Student: How does the starting design sit on its target, a Single Cache domain-containing protein from unclassified Betaproteobacteria?

Target: MKSIYKTCFSLILAVSLPICSVYADHHMSKFGTRAEAKDLLTRAVNLMKHDSDYALLMMSIGRGGFYNKDLYPFCANENGILTGHPFNVGVDLREFTDIDGLKVGELFFKKAKEGKFAEVKYKFERLEEGVLTKQIYTKISFVTKVAKHVCAVGYYVK

Starting binder: SIEELKEAYEELEESYEHIKQIDKLLESGELSEKQIEYYENNKRGTKKLIEYTKKKIEKLIEEIKKAQ

Modelled complex:
């Protein structure tokens, strides 16, 4: 399948090629903006208020617009376990420490309040080139609390 | 309502199709370890959505029967 991968790499020039119909990886390479991250968290919060089980499933599979560019919402329950996340469901968010030693998970839980968005700045990997390389960027996440979950959407600083 | 039931069946069909597309990607032999983990987790989550949707369909059918 190397030819299909090469074709997908060139897809911007040849939009008719198959297999690239699952282009989630190409969308993941674009930088989301601060405004887009805030809007996405607002939409995630609204769905969490309506049906949190459904919202968490949609976050985890990236459907319903919950995975666009490099933006995605993620939520942890009261025990600190990620229950909505496209990559890390089951991970204990409270234990997350970034490469500079910042206890990011503790900050998320400390700052999260219902009805408002706090911000946490930290270092995090960003997937590029179909996740073949992992580069560390500064990430800024909006953080809130809804339906007994701590939820966030982060955007990367170039 | 009947509209809700139709939407639930459409979501069910889309979920099965999504799993088929994931299986094609996993069989390609061209995914990185991180991509494989992503798609296996996505497939697992999509299966959970299928079960959620089936239960919703059961509830909607019961509600329609009671309205008759």
């Amino acid at each position: 399948m190397k030819s299909i991968y090469k074709t997908c790499f060139s897809l911007i020039l040849a939009v008719s090629l198959p297999i690239c119909s699952v282009y989630a990886d190409h969308h993941m390479s674009k930088f989301g903006t601060r405004a887009e991250a805030k809007d996405l968290l607002t939409r995630a919060v609204n769905l969490m208020k309506h049906d949190s089980d459904y919202a968490l499933l949609m976050m985890s599979i990236g459907r319903g617009g919950f995975y666009n560019k490099d933006l995605y919402p993620f939520c942890a329950n009261e025990n600190g376990i990620l229950t909505g996340h496209p990559f890390n469901v089951g991970v204990d968010l409270r234990e997350f420490t970034d490469i500079d030693g910042l206890k990011v998970g503790e900050l998320f839980f400390k700052k999260a309040k219902e009805g408002k968005f706090a911000e946490v700045k930290y270092k995090f990997e960003r997937l590029e080139e179909g996740v073949l390389t992992k580069q560390i960027y500064t990430k800024i996440s909006f953080v809130t609390k809804v339906a007994k979950h701590v939820c966030a959407v982060g955007y990367y600083v170039k | 309502s009947i509209e809700e039931l139709k939407e639930a069946y459409e979501e069910l069909e889309e979920s099965y199709e999504h799993i088929k597309q994931i299986d094609k990607l996993l069989e390609s032999g061209e995914l990185s370890e991180k991509q494989i983990e992503y798609y296996e987790n996505n497939k697992r989550g999509t299966k959970k959505l299928i079960e959620y949707t089936k239960k919703k369909i059961e509830k909607l059918i019961e509600e329609i029967k009671k309205a008759q």

Tutor: The binder's second helix supplies most contacts: Tyr38 rests on target Phe87, Asn42 hydrogen-bonds to the backbone of target Ile61, and Leu49 lies against target Tyr54, Leu57, Met58 and Ile61. Its first helix reaches target Tyr54 and Arg63. All structures and outcomes here are computed, and none reflects a measured affinity.

Student: The first trial is Lys34Phe. The binder's lysine, in the second helix, sits near the like charge of target Lys134.

Tutor: This is a better predicted binder and becomes the parent sequence. Phe34 packs against target Phe87, Leu127 and Gly130, while binder Gln35 leaves target Val131. Trading repulsion for nonpolar contact may help in this setting, though the pose also shifts.

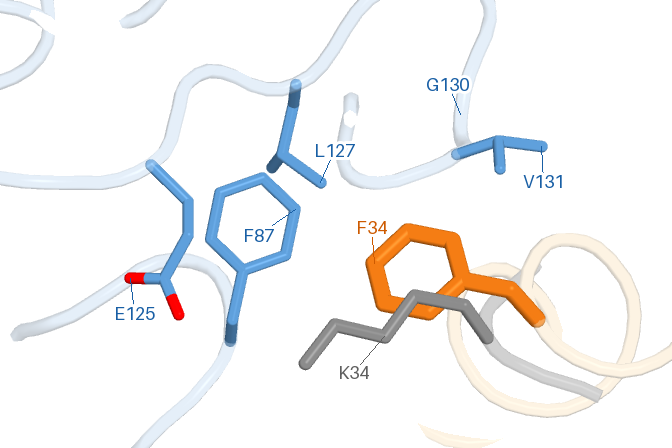
Lys34Phe near target Phe87, Leu127 and Gly130, with the old side chain gray, the new one orange and target residues blue. In every panel, a dashed line is a polar contact in that particular model; only those that persist from model to model count as bonds in the text.

Student: What about Ser15Asp, in the first helix? The serine hydrogen-bonds to target Arg63.

Tutor: It gives a poorer predicted binder, so serine stays. Asp15 forms a salt bridge with Arg63, but the binder moves and its Leu49 loses target Ile61. The charge pair may not repay that disturbance.

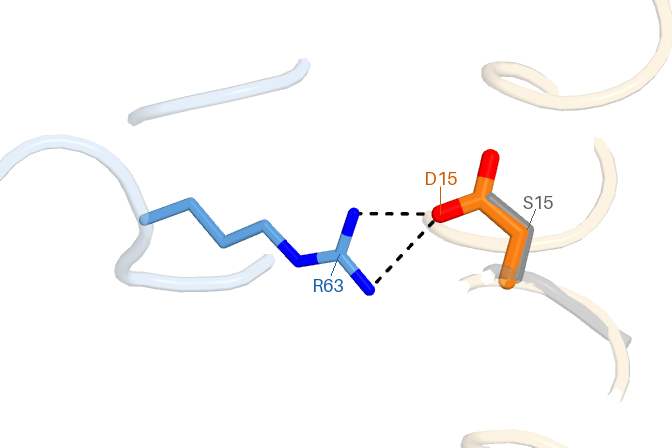
Ser15Asp beside target Arg63.

Student: Gln21Lys changes a first-helix residue with no steady target contact.

Tutor: Predicted binding is about the same, and the parent sequence stands. Lysine finds no lasting partner either, although binder Phe34 picks up target Val131.

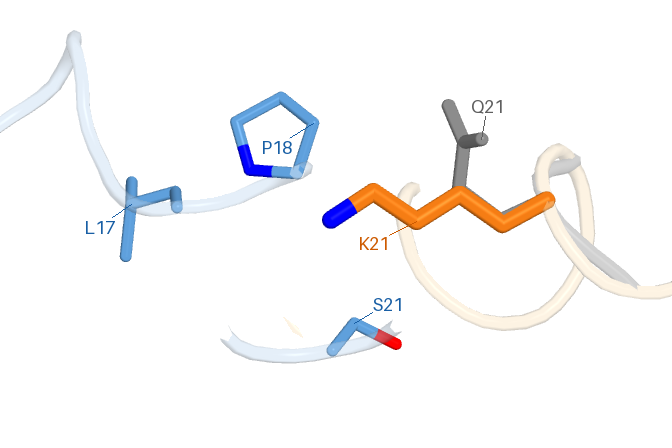
Gln21Lys with target Leu17, Pro18 and Ser21.

Student: And Tyr52Phe, in the second helix? The tyrosine hydrogen-bonds to target Asp51 and lies against target Tyr54 and Leu57.

Tutor: The result is a poorer predicted binder, which is set aside. Phe52 keeps only Tyr54, and binder Glu11 stops packing against that same ring. In this parent sequence, the cost could come from lost packing as much as from the missing hydroxyl.

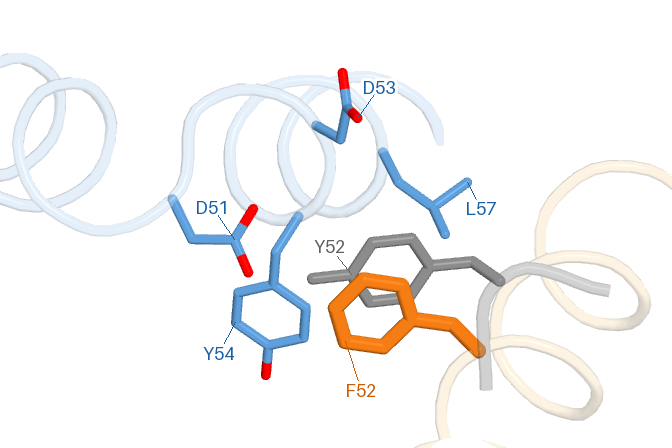
Tyr52Phe with target Asp51, Tyr54 and Leu57.

Student: Asn41Gln lengthens a second-helix side chain that has no consistent contact.

Tutor: That makes a better predicted binder, and it is carried forward. Gln41 hydrogen-bonds to the backbone of target His85, Pro86, Asn88 and Val89, and packs against Phe87 and Val89. One extra methylene probably lets the amide, both a donor and an acceptor, reach this loop. Elsewhere, binder Tyr52 gains packing on target Asp51, while Leu49 loses target Ile61.

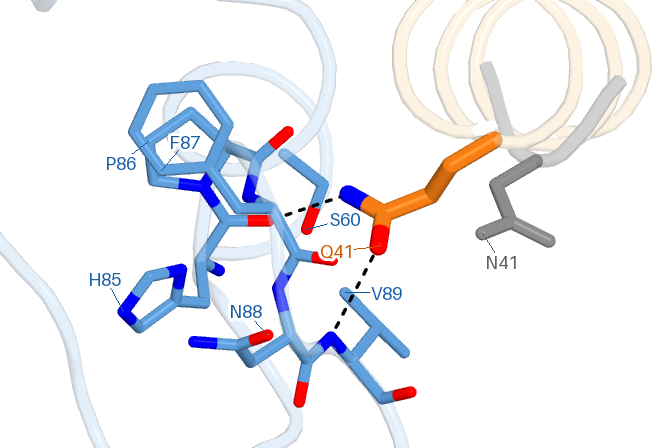
Asn41Gln beside the target loop from His85 to Val89.

Student: Does Ser15Thr change anything? Again the serine's partner is target Arg63.

Tutor: It is a poorer predicted binder and is dropped. Threonine keeps the hydrogen bond, so the contacts don't explain the loss. Since aspartate also fares worse, this spot may prefer serine's small size.

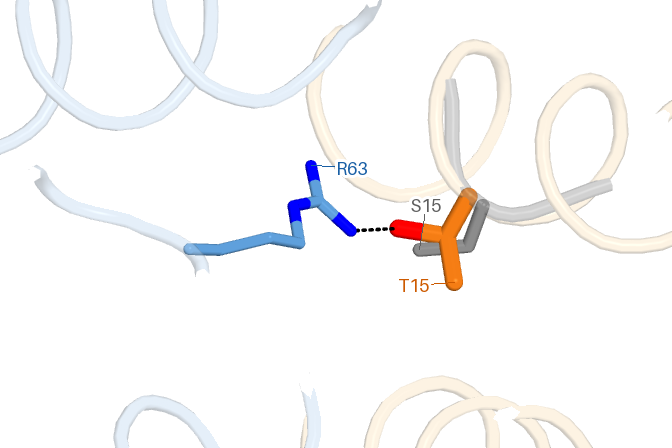
Ser15Thr beside target Arg63.

Student: Next is Gly45Met. This second-helix glycine only grazes target Leu57 and Ile61.

Tutor: A far better predicted binder emerges, and it takes over as the parent sequence. Met45 packs against target Ser60, Ile61 and Val89, and binder Leu49 regains target Leu57 and Ile61. The flexible nonpolar chain likely fills space that glycine leaves empty, and methionine also suits a helix better. The gain comes despite binder Glu14 losing its salt bridge to target Arg63.

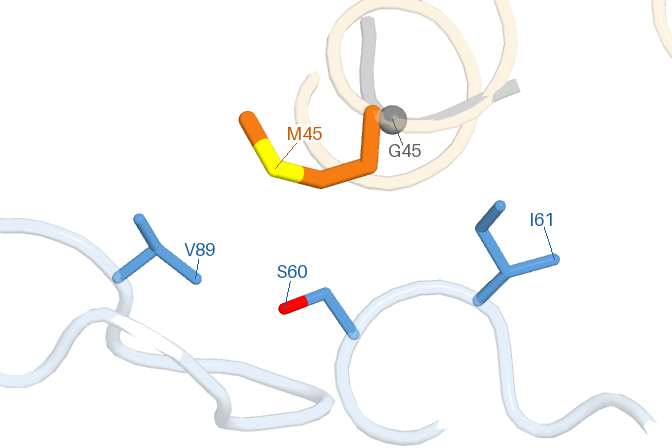
Gly45Met with target Ser60, Ile61 and Val89.

Student: Phe34Gly removes the ring that rests on target Phe87 and Leu127.

Tutor: The prediction hardly moves, and phenylalanine is retained. Gly34 merely brushes target Gly130. With binder Gln41 and Met45 in place, the ring seems dispensable.

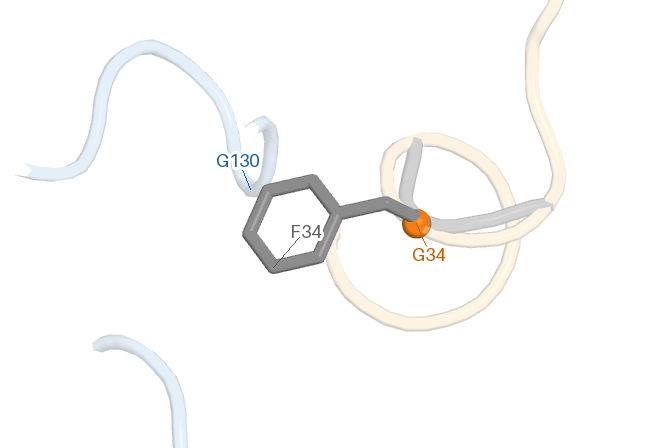
Phe34Gly near target Gly130.

Student: How about Lys48Arg? This second-helix lysine now has only slight contact with target Leu57.

Tutor: It is an equivalent predicted binder, so lysine remains. Arginine is just as marginal against Leu57, which offers no partner for its charge.

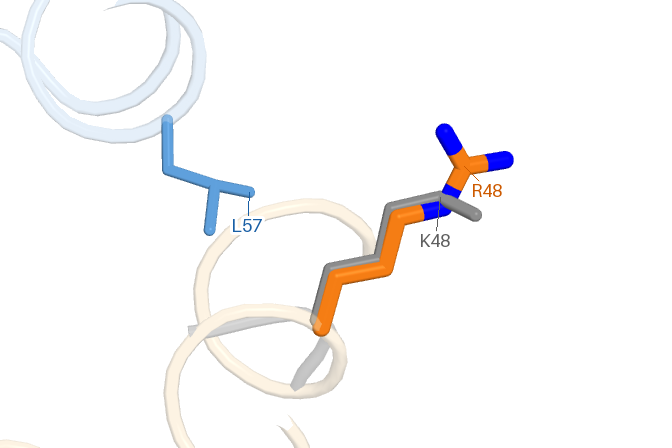
Lys48Arg near target Leu57.

Student: Thr46Arg replaces a second-helix residue that skims target Ile61.

Tutor: Here we get a poorer predicted binder, and threonine stays. Arg46 packs against Ile61 but brings positive charge close to target Arg63. Binder Glu11 and Glu14 form salt bridges with Arg63, while Glu11 loses target Tyr54 and Ser15 loses its bond to Arg63. Repulsion and this rearrangement plausibly outweigh the new pairs.

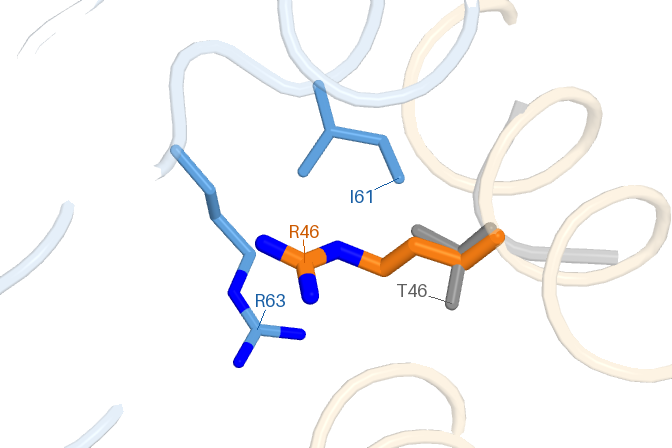
Thr46Arg with target Ile61 and Arg63.

Student: Phe34Lys restores the original residue in place of the ring on target Phe87 and Leu127.

Tutor: Predicted binding is essentially level, and the parent sequence keeps Phe34. Lysine again sits near target Lys134, now without evident cost. The earlier benefit of phenylalanine apparently depends on the rest of the interface.

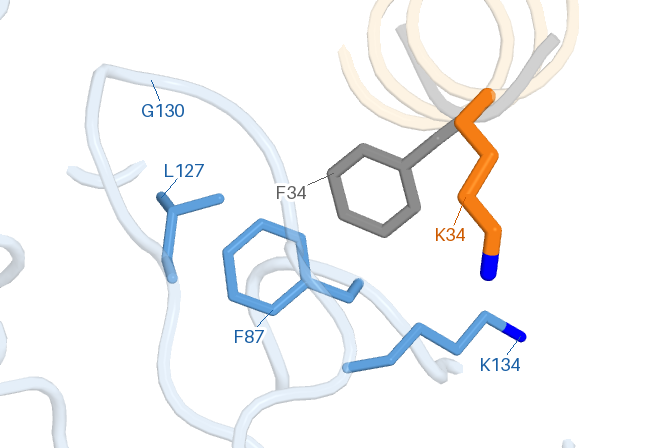
Phe34Lys with target Phe87, Leu127, Gly130 and Lys134.

Student: Lys48Leu puts a nonpolar residue where lysine grazes target Leu57.

Tutor: It comes out a comparable predicted binder and isn't adopted. Leu48 does pack against Leu57, but that contact seems too peripheral to matter.

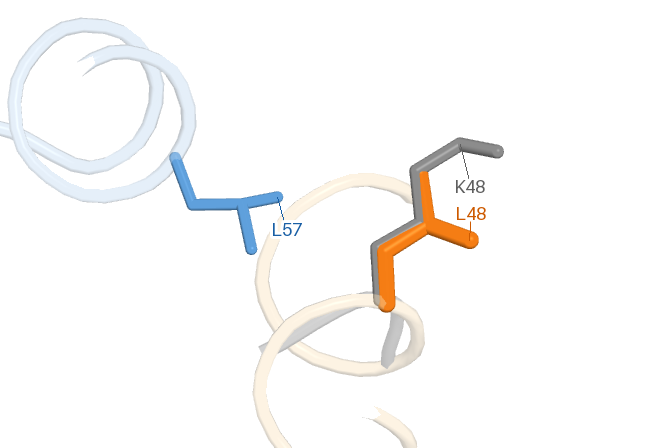
Lys48Leu beside target Leu57.

Student: And Lys48Phe, at that same light contact with target Leu57?

Tutor: The prediction is similar, leaving lysine in place. The ring scarcely reaches Leu57. This position appears to tolerate charged, aliphatic and aromatic side chains alike.

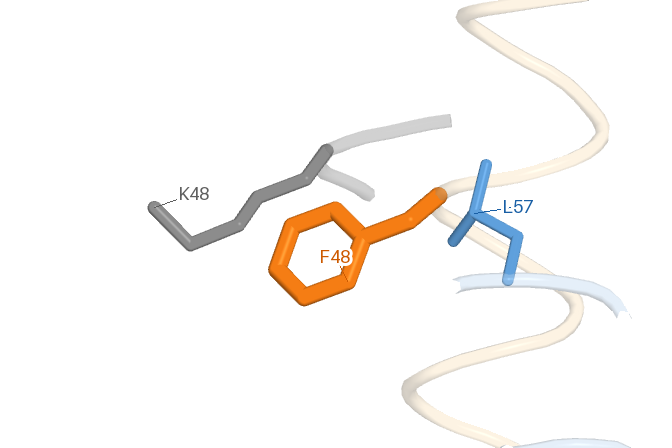
Lys48Phe near target Leu57.

Student: Glu58Ala alters a second-helix residue without a stable target contact.

Tutor: The predicted binder is neither better nor poorer, so glutamate stays. Alanine makes no steady contact either, as expected away from the interface.

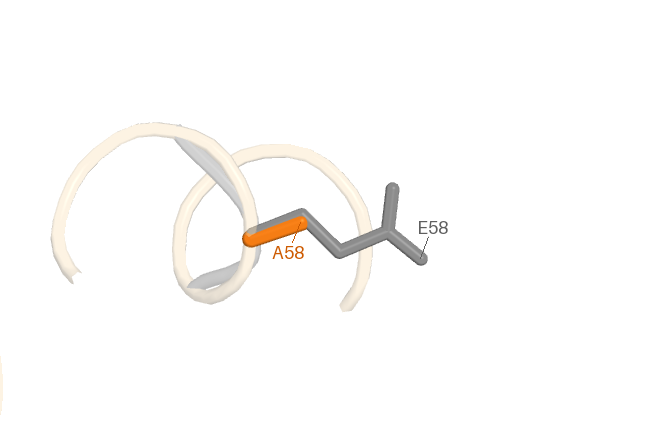
Glu58Ala, with no target residue close enough to draw.

Student: What does Tyr52Trp do? The tyrosine hydrogen-bonds to target Asp51 and packs against Asp51, Tyr54 and Leu57.

Tutor: It matches the parent sequence in predicted binding and is not kept. Trp52 loses the hydrogen bond but retains all three packing partners, suggesting that aromatic contact is enough here.

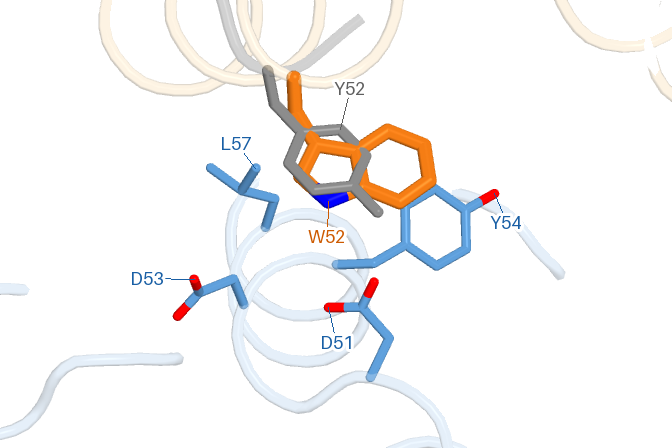
Tyr52Trp with target Asp51, Tyr54 and Leu57.

Student: Gln35Asn shortens a second-helix residue that just brushes target Gly130.

Tutor: Little changes in the prediction, and glutamine remains. Asparagine touches Gly130 equally lightly, so probably neither amide contributes much.

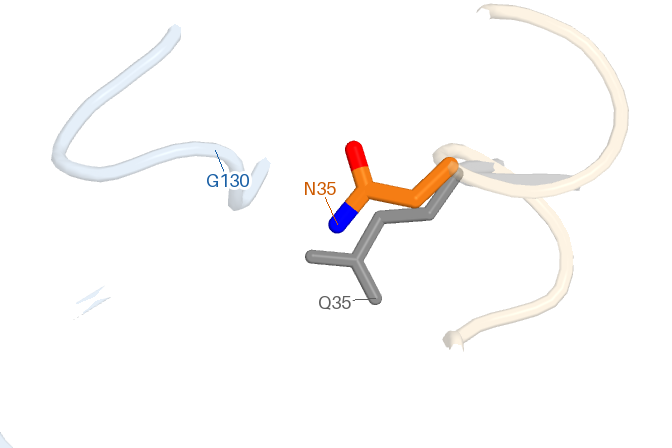
Gln35Asn near target Gly130.

Student: Now Tyr52Phe comes up in the current parent sequence, where tyrosine bonds to target Asp51 and also contacts Tyr54 and Leu57.

Tutor: This time it is a similar predicted binder, and tyrosine is retained. Phe52 lets go of Asp51 but holds both Tyr54 and Leu57, whereas earlier it lost Leu57. Perhaps binder Gln41 and Met45 steady the helix enough to make the hydroxyl optional.

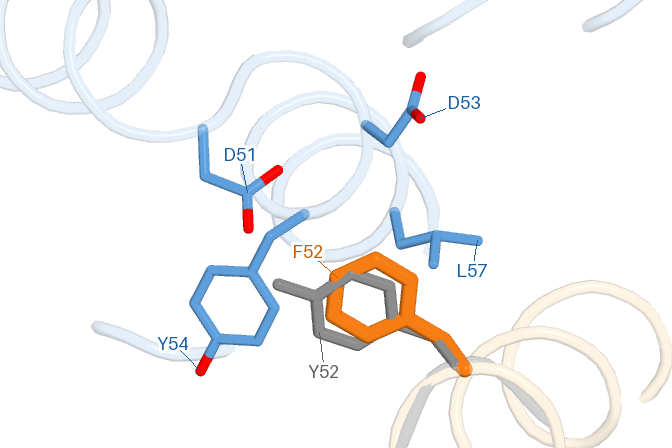
Tyr52Phe in the later parent sequence, with target Asp51, Tyr54 and Leu57.

Student: Which design is best overall?

Tutor: Lys34Phe/Asn41Gln/Gly45Met is a far better predicted binder than the start, and its modelled interface is confident.

Final binder: SIEELKEAYEELEESYEHIKQIDKLLESGELSEFQIEYYEQNKRMTKKLIEYTKKKIEKLIEEIKKAQ

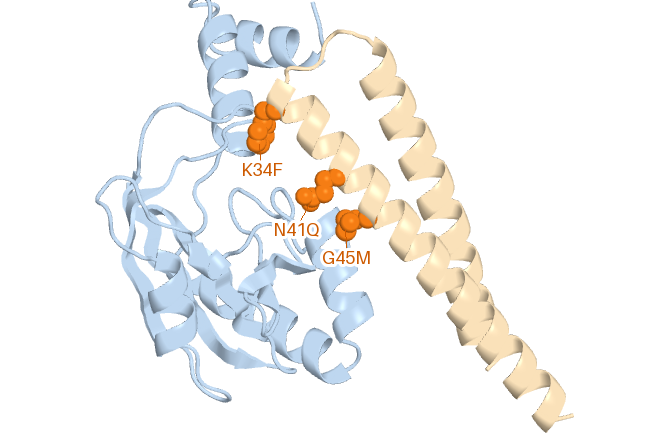
The final complex, with the target pale blue, the binder pale orange and the replaced side chains as orange spheres.

Student: So what does this target want from a binder?

Tutor: The predictions favor methionine at binder position 45, filling the space by target Ser60, Ile61 and Val89, and glutamine at 41, long enough to bond with the target's backbone from His85 to Val89. Binder Tyr38, Asn42 and Leu49 flank these, and Glu11 holds target Tyr54, though none of those four is tested by replacement.

At binder position 52, an aromatic ring against target Tyr54 and Leu57 serves, with tyrosine the safest choice. Phenylalanine at 34 helps early but becomes optional, and binder positions 21, 35, 48 and 58 tolerate the replacements tried.

Near target Arg63, the predictions favor keeping the binder's small Ser15 over aspartate or threonine, and avoiding arginine at 46. Both trials that add salt bridges there give poorer predicted binders, so a new charge pair has to be weighed against the contacts it displaces.